Client: My target is a GntR family DNA-binding transcriptional regulator from Rhizobium: MRTHLEVVHALSDLLRRLRLRPPSQIRFRTIANTPTTVKFSRHELLNALYALEYEGVIALHNDHSFSVLKPSSAI

My starting antibody Fv, numbered sequentially along each chain, is: VH: QVQLQQPGADLVRPGVSVKLSCKASGYDFTDFDMNWVKQRPGQGLEWIGMIDPGTGTTRLSQKFKDKATLTVDKSSSTAYMQLSSPTSEDSAVYYCARSPSRLQIFQYWGQGTLVTVSA VL: DIVLTQSPASLTVSLGQRATISCRASKSVEFWEGDRLEWYQQKPGQPPKLLIYRASFLASGIPARFSGSGSRTDFTLTINPVEADDVATYYCQQSYEFPATFGGGTKLEIK

Structure prediction before any mutation:
């Protein structure tokens, strides 16, 4: 859980810094290829996205994009 | 603490519509979808439909499209399901259940309302 | 609609043993690189309780003796070791596409 929680925090911080207006749509490749996230494996990033989906922060779509459902101040 | 409060029972005469309630607390009512699930005694679970409380948009399973109507009252954080023209086939426990937007994972459930349609 | 077939319909085990419950989907529930398959526990007179989401992730507050495995169409809920509190009916559910559908249930009893 320490490594998983680290990835979730890193993704949350990234999403907050993007300052998107809900519901803004982002592609997975956009968030996977940043200095913050490049050090995590694809599997680690996906599990963190699934955790954020479970918590209601994002909605995943079939085209490997997702919508941010909360304003940056609530992330 | 997330809570979904439902009345425990409702005795209904055939043909007289009934409106079931689900009062939500402990979270922002408009941030999550509200779902309704039917369970007849000794039988499995059947998804009826859902409503997005922020927009009022609903989705119903095909089986229930002419049976159930879903509404919300945002000011009281209460979701409603109306059953039209009840028959004995409608006698069941009806649960409300919260899910994340666009994701049908039912994390929190009400205690259920037992609807009995008398002969 | 996706049909979920559970087996067995009922299962009797001794305290401390392993219980294994199967769920088979009529089509793959793989979404991105995970699976949209949930498990619920329901005790008499109570609503269902979420145990597992996305095939293998424990819901908040669920003890580690519950685990989920499998992929695409074939899934397993494992309870190891079984305790007295585990007497219940267990349901799988898919969250892959509208409408949500449930398996027929598996009743767990202790001898």
């Amino acid at each position: 859980m320490r490594t998983h929680l680290e990835v979730v925090h890193a993704l949350s911080d990234l999403l907050r810094r993007l300052r998107l207006r809900p519901p803004s749509q982002i592609r997975f490749r956009t968030i996977a290829n940043t200095p913050t996230t490049v050090k995590f494996s694809r599997h680690e990033l996906l599990n963190a996205l699934y955790a954020l989906e479970y918590e209601g922060v994002i909605a995943l779509h079939n085209d490997h994009s997702f919508s941010v459902l909360k304003p940056s101040s609530a992330i | 603490q997330v809570q979904l409060q439902q009345p425990g029972a409702d005795l209904v005469r055939p043909g007289v519509s009934v409106k079931l309630s689900c009062k939500a607390s402990g979270y922002d009512f408009t941030d999550f979808d509200m779902n309704w699930v039917k369970q007849r005694p000794g039988q499995g679970l059947e998804w009826i439909g859902m409503i997005d409380p922020g927009t009022g948009t609903t989705r119903l399973s095909q089986k229930f499209k002419d049976k159930a109507t879903l509404t919300v009252d945002k000011s009281s954080s209460t979701a409603y399901m109306q059953l039209s023209s009840p028959t004995s086939e409608d006698s069941a426990v009806y649960y409300c259940a919260r899910s994340p937007s666009r994701l049908q994972i039912f994390q929190y459930w009400g205690q259920g309302t037992l609807v009995t349609v008398s002969a | 609609d996706i049909v979920l077939t559970q087996s067995p319909a009922s299962l009797t085990v001794s305290l401390g043993q392993r219980a294994t419950i199967s769920c088979r989907a009529s089509k793959s529930v793989e979404f991105w690189e995970g699976d949209r398959l949930e498990w619920y526990q329901q005790k008499p007179g109570q609503p269902p309780k979420l145990l597992i989401y996305r095939a293998s992730f424990l819901a908040s507050g669920i003890p580690a003796r519950f685990s989920g495995s499998g992929s695409r169409t074939d899934f397993t809920l494992t309870i190891n070791p079984v305790e007295a509190d585990d007497v219940a009916t267990y349901y799988c559910q898919q969250s892959y596409e509208f409408p949500a559908t449930f398996g027929g249930g598996t009743k767990l009893e202790i001898k």

How does it sit?

Consultant: All structures and binding effects here are computer predictions, not laboratory measurements. Target Y54 is surrounded by heavy-chain P100, I105 and Q107 and light-chain L50 and Y53. Light-chain W32 nestles against target F28, L46 and L60, while light-chain E33 and R36 form salt bridges with target R42 and E53, respectively. This design is our first template, and any candidate that beats the template replaces it.

Client: Which binds more tightly, heavy-chain F32Y/light-chain R36E or the template?

Consultant: The template, by a wide predicted margin. Heavy-chain F32 only grazes target E55 and G56, whereas light-chain R36 pairs with target E53. Reversing that charge may cause repulsion, but the candidate cannot be placed reliably and neither edit is isolated.

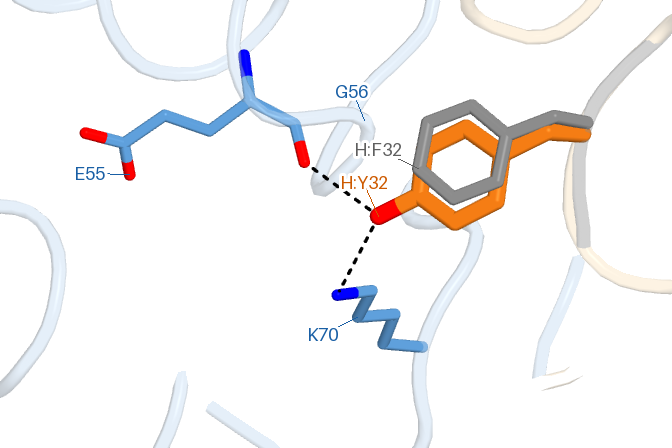
Heavy-chain F32Y, with the old side chain gray, the new one orange, and target E55, G56 and K70 blue. The close-ups each come from a single predicted structure, whose polar contacts are dashed; a bond that most other predictions lack is treated as absent in the text.

Client: Would heavy-chain L103I/I105V outcompete the template?

Consultant: No, it is predicted to lose. L103 rests against target E53, and I105 against target Y54. Moving one branch and shortening the other side chain may spoil the fit, though the new arrangement is uncertain.

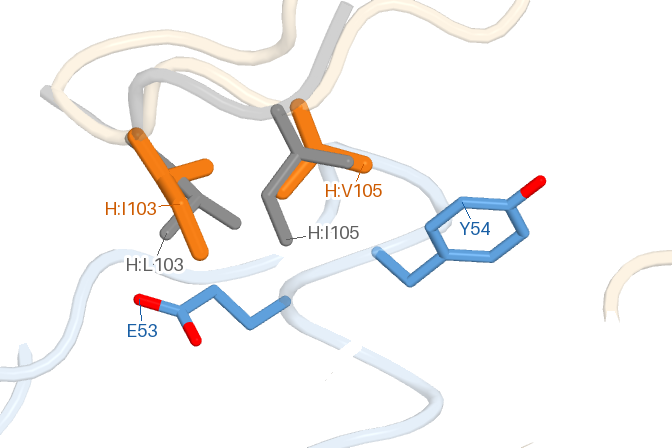
Heavy-chain L103I/I105V with target E53 and Y54.

Client: True or false: heavy-chain S101V/L103H would cost some binding.

Consultant: True, predicted binding is lost. S101 skims target A59 and L69, and L103 meets target E53. A polar ring may fit poorly at 103, but no dependable structure emerges, and either edit could be responsible.

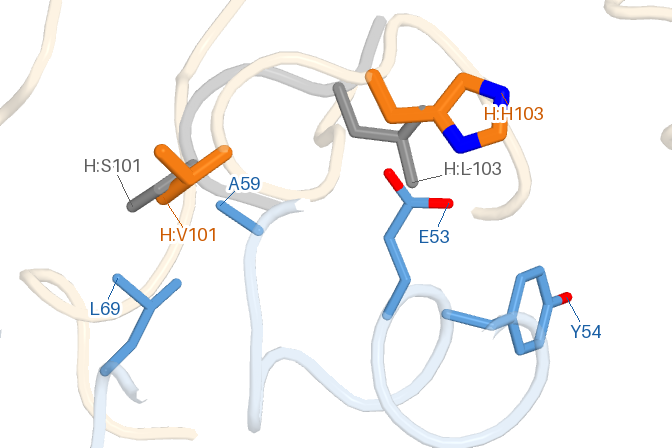
Heavy-chain S101V/L103H with target E53, Y54, A59 and L69.

Client: Does heavy-chain S101I favour or disfavour binding?

Consultant: It disfavours predicted binding. Isoleucine makes fuller hydrophobic contact with target L69 than serine does, and a backbone hydrogen bond to target Y50 shifts from light-chain E33 to W32. These contacts do not explain the loss.

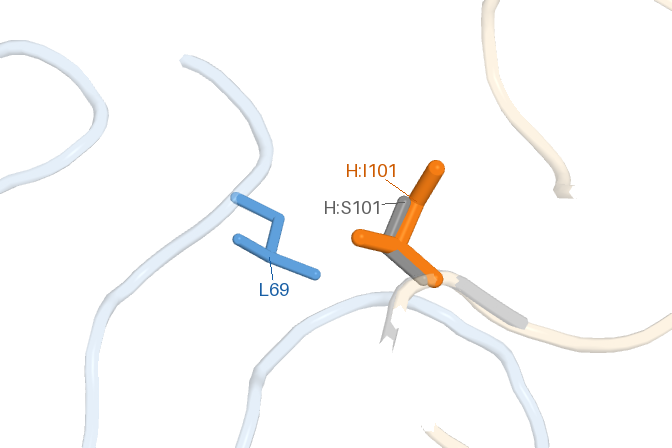
Heavy-chain S101I with target L69.

Client: Is heavy-chain S101I/Q107K going to bind worse?

Consultant: No, better in the prediction, so it becomes the template. I101 again meets target L69, and lysine, like glutamine, lies against target Y54. Heavy-chain P100 now reaches target G56, and light-chain S60 gains a backbone hydrogen bond to target Y54. Since S101I alone loses, Q107K makes the difference, perhaps by settling the loops around that ring.

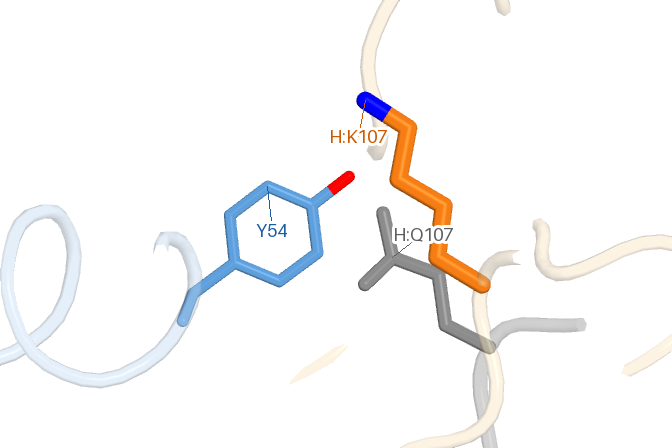
Heavy-chain Q107K with target Y54.

Client: Compare light-chain R54N/A59F with the template: which binds more tightly?

Consultant: The template is predicted to, by far. R54 lies against target Y50 and forms a salt bridge with target E53, while A59 brushes target Y54. Asparagine removes the charge and phenylalanine may crowd Y54, though the candidate's placement is unresolved.

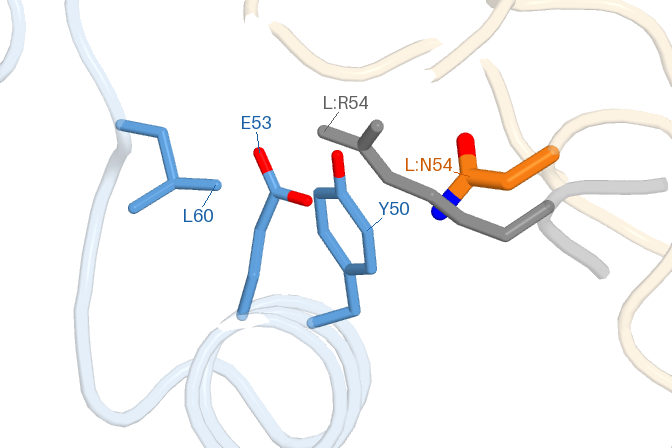
Light-chain R54N with target Y50, E53 and L60.

Client: Would light-chain Y53F/F57W outcompete the template?

Consultant: No, it is expected to lose heavily. Y53 contacts target Y54, and F57 covers target N47 and Y50. The missing hydroxyl or the larger ring could matter, but there is no trustworthy structure to decide.

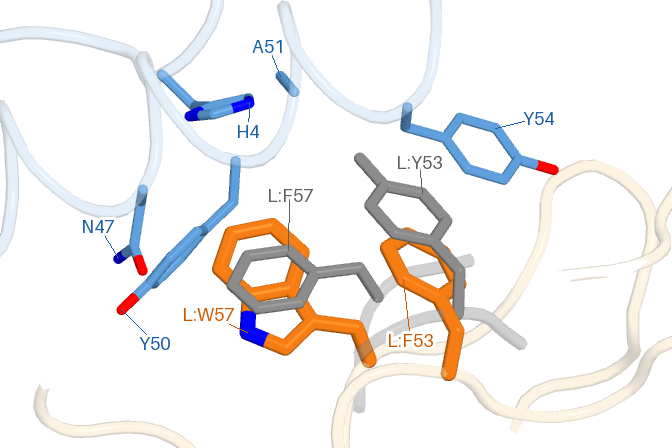
Light-chain Y53F/F57W with target N47, Y50, A51 and Y54.

Client: True or false: light-chain F57Y would cost some binding.

Consultant: True, and the predicted loss is large. Tyrosine keeps the contacts with target N47 and Y50 and adds a hydrogen bond to N47. However, light-chain W32 loses its contact with target L49 and its backbone bond to target Y50. Accommodating the hydroxyl may shift the wider interface.

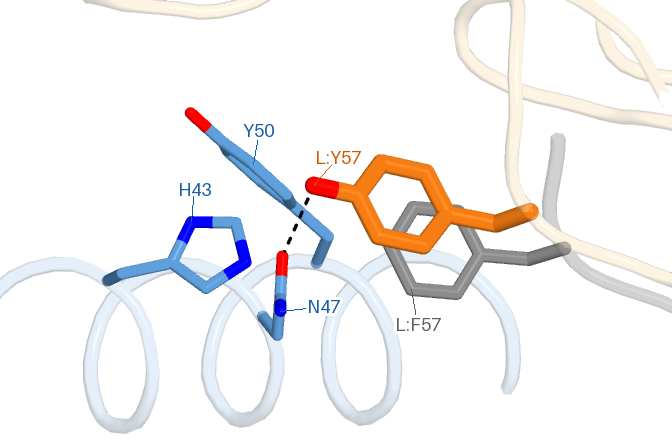
Light-chain F57Y with target H43, N47 and Y50.

Client: Does heavy-chain L103Y/K107Y favour or disfavour binding?

Consultant: It strongly disfavours modelled binding. Two bulky rings replace flexible side chains beside target E53 and Y54. Crowding is plausible, although no reliable binding arrangement emerges.

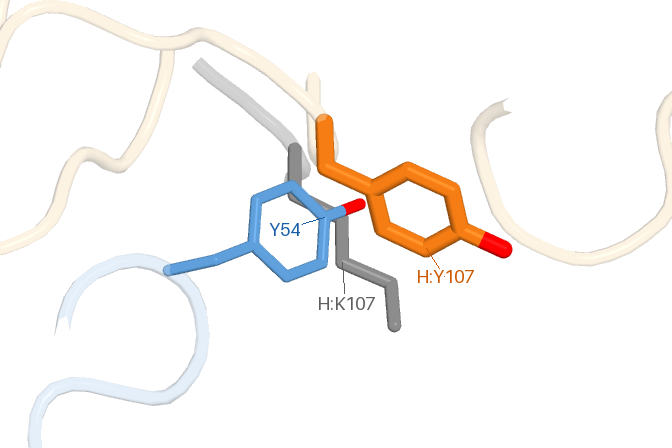
Heavy-chain K107Y with target Y54.

Client: Is heavy-chain F32Y/G56D going to bind worse?

Consultant: No, it is predicted to bind better and becomes the template. Where phenylalanine only grazes the surface, Y32 hydrogen-bonds to target K70 and the backbone of target E55. Heavy-chain position 56 makes no lasting contact before or after. The hydroxyl is therefore the likelier cause, though neither edit is isolated.

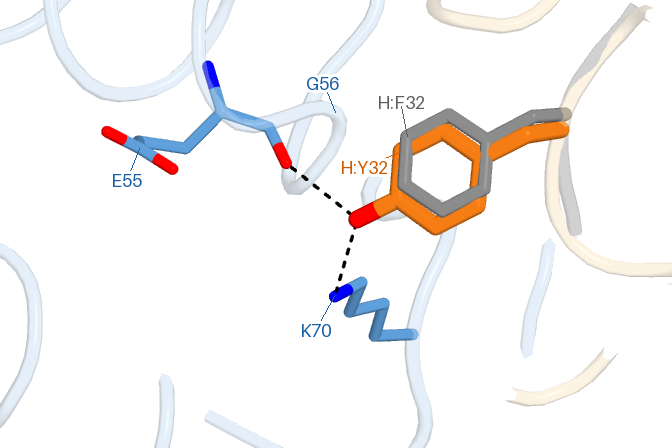
Heavy-chain F32Y with target E55, G56 and K70.

Client: Which binds more tightly, heavy-chain Y32F/light-chain Y53R or the template?

Consultant: The template, by a large computed margin. The reversion removes Y32's hydrogen bonds. Light-chain Y53 spans target Y50, A51 and Y54, whereas arginine keeps only Y54, and light-chain R54 loses its salt bridge to target E53. Both edits may contribute.

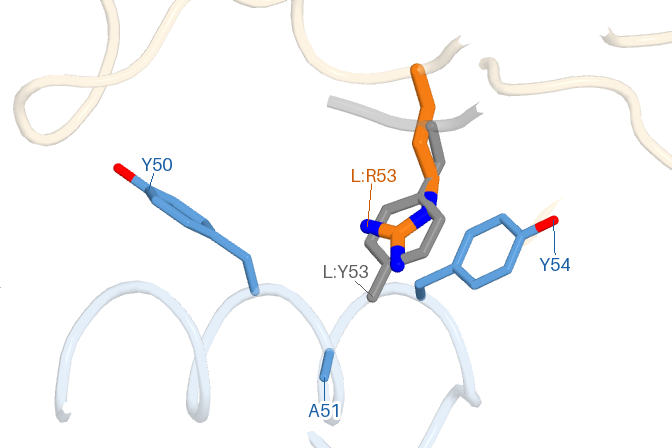
Light-chain Y53R with target Y50, A51 and Y54.

Client: Would heavy-chain L103A outcompete the template?

Consultant: Yes, it is predicted to, and it is carried forward. Alanine still touches target E53, while heavy-chain R102 gains contact with target A59 and H61, and heavy-chain Y32 with target G56. A small side chain may let the loop settle closer, which would fit the losses in candidates carrying isoleucine, histidine or tyrosine here.

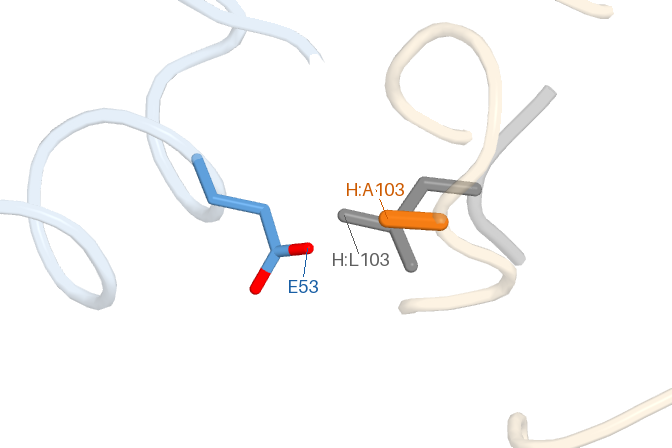
Heavy-chain L103A with target E53.

Client: True or false: heavy-chain I101V/light-chain S60I would cost some binding.

Consultant: True, predicted binding falls sharply. Valine still reaches target L69. Light-chain I60 keeps the backbone bond to target Y54 but lacks serine's side-chain hydrogen bond, and light-chain A59 loses contact with that ring. This suggests the serine matters, without isolating it.

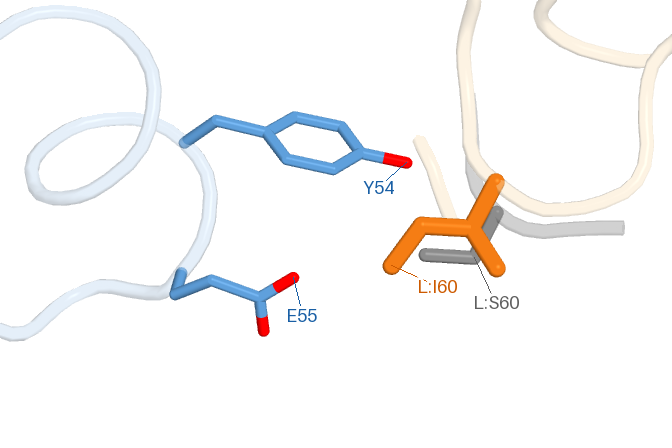
Light-chain S60I with target Y54 and E55.

Client: Does heavy-chain Q104L favour or disfavour binding?

Consultant: It strongly disfavours predicted binding. Neither side chain steadily touches the target, yet heavy-chain R102 loses target A59 and H61, and light-chain Y53 loses target Y50. Glutamine may support the loop's shape.

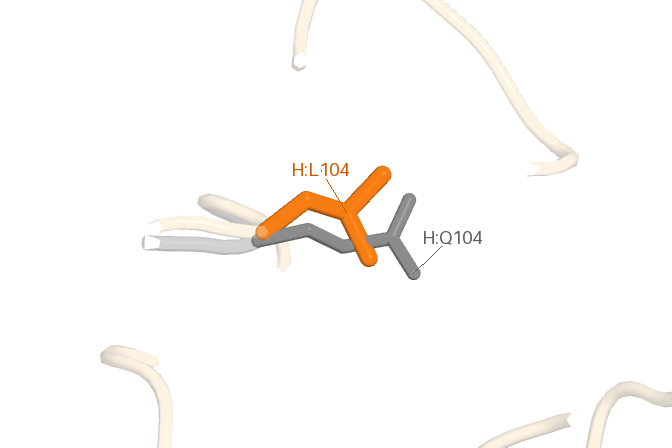
Heavy-chain Q104L, with no target residue close enough to draw.

Client: Is heavy-chain P100T/light-chain S60R going to bind worse?

Consultant: Yes, worse in the prediction. Threonine keeps proline's contact with target G56 but not target Y54, and arginine drops serine's side-chain bond to Y54. A new salt bridge from heavy-chain K107 to target E55 apparently fails to compensate.

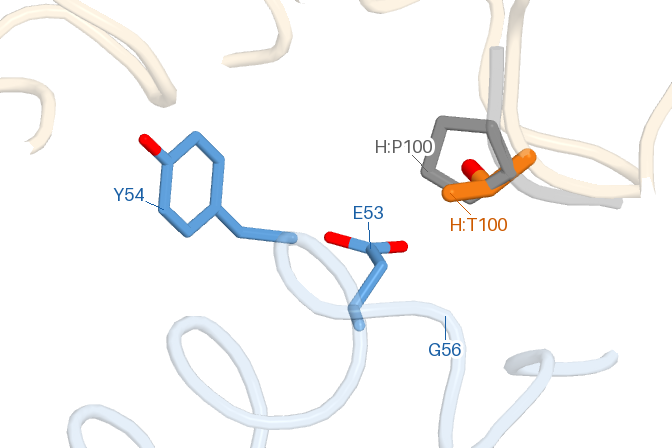
Heavy-chain P100T with target E53, Y54 and G56.

Client: Which binds more tightly, light-chain Y53M or the template?

Consultant: The template is expected to bind far more tightly. Flexible methionine probably cannot replace a flat ring lying across target Y50, A51 and Y54, though its own contacts are uncertain.

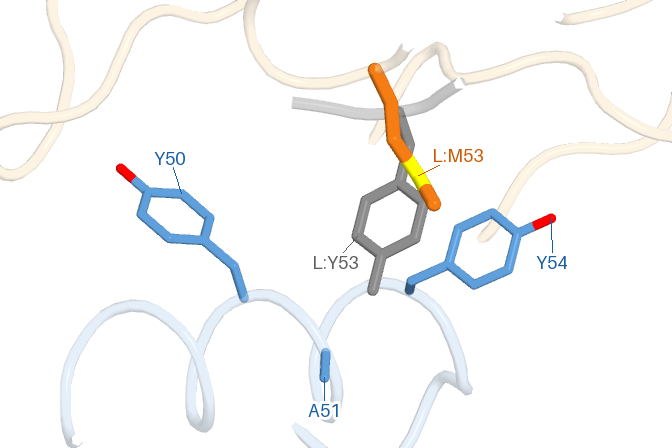
Light-chain Y53M with target Y50, A51 and Y54.

Client: Would light-chain R36Y outcompete the template?

Consultant: No, it is predicted to lose badly. The candidate cannot be positioned reliably, and tyrosine cannot form arginine's salt bridge to target E53. Together with the R36E candidate, this suggests that positive charge matters here.

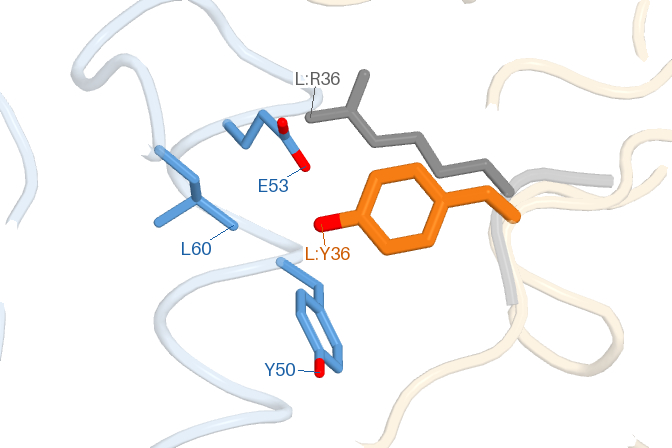
Light-chain R36Y with target Y50, E53 and L60.

Client: Which design comes out best overall?

Consultant: The one carrying heavy-chain F32Y/G56D/S101I/L103A/Q107K, with the light chain unchanged. It has a confidently modelled interface and is predicted to bind far better than the start: VH: QVQLQQPGADLVRPGVSVKLSCKASGYDFTDYDMNWVKQRPGQGLEWIGMIDPGTDTTRLSQKFKDKATLTVDKSSSTAYMQLSSPTSEDSAVYYCARSPIRAQIFKYWGQGTLVTVSA VL: DIVLTQSPASLTVSLGQRATISCRASKSVEFWEGDRLEWYQQKPGQPPKLLIYRASFLASGIPARFSGSGSRTDFTLTINPVEADDVATYYCQQSYEFPATFGGGTKLEIK

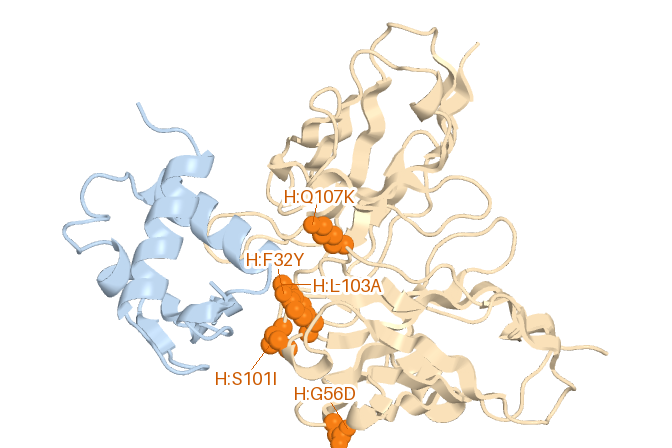
The final complex, with the target pale blue, the binder pale orange and side chains that differ from the start as orange spheres.

Client: What does this target want from a binder?

Consultant: The predictions favour enclosing target Y54 with heavy-chain P100, I105 and K107, the ring of light-chain Y53 and the hydroxyl of light-chain S60. They favour positive light-chain R36 and R54 beside target E53, with a small residue at heavy-chain 103. Heavy-chain Y32 supplies hydrogen bonds to target E55 and K70, and light-chain W32, though never edited, covers the hydrophobic patch around target L46 and L60.

They argue against removing those arginines, adding bulk at heavy-chain 103 or light-chain 57 and 60, or swapping heavy-chain Q104 for leucine. An extra hydrogen bond or salt bridge is no assurance of better predicted binding when existing contacts give way.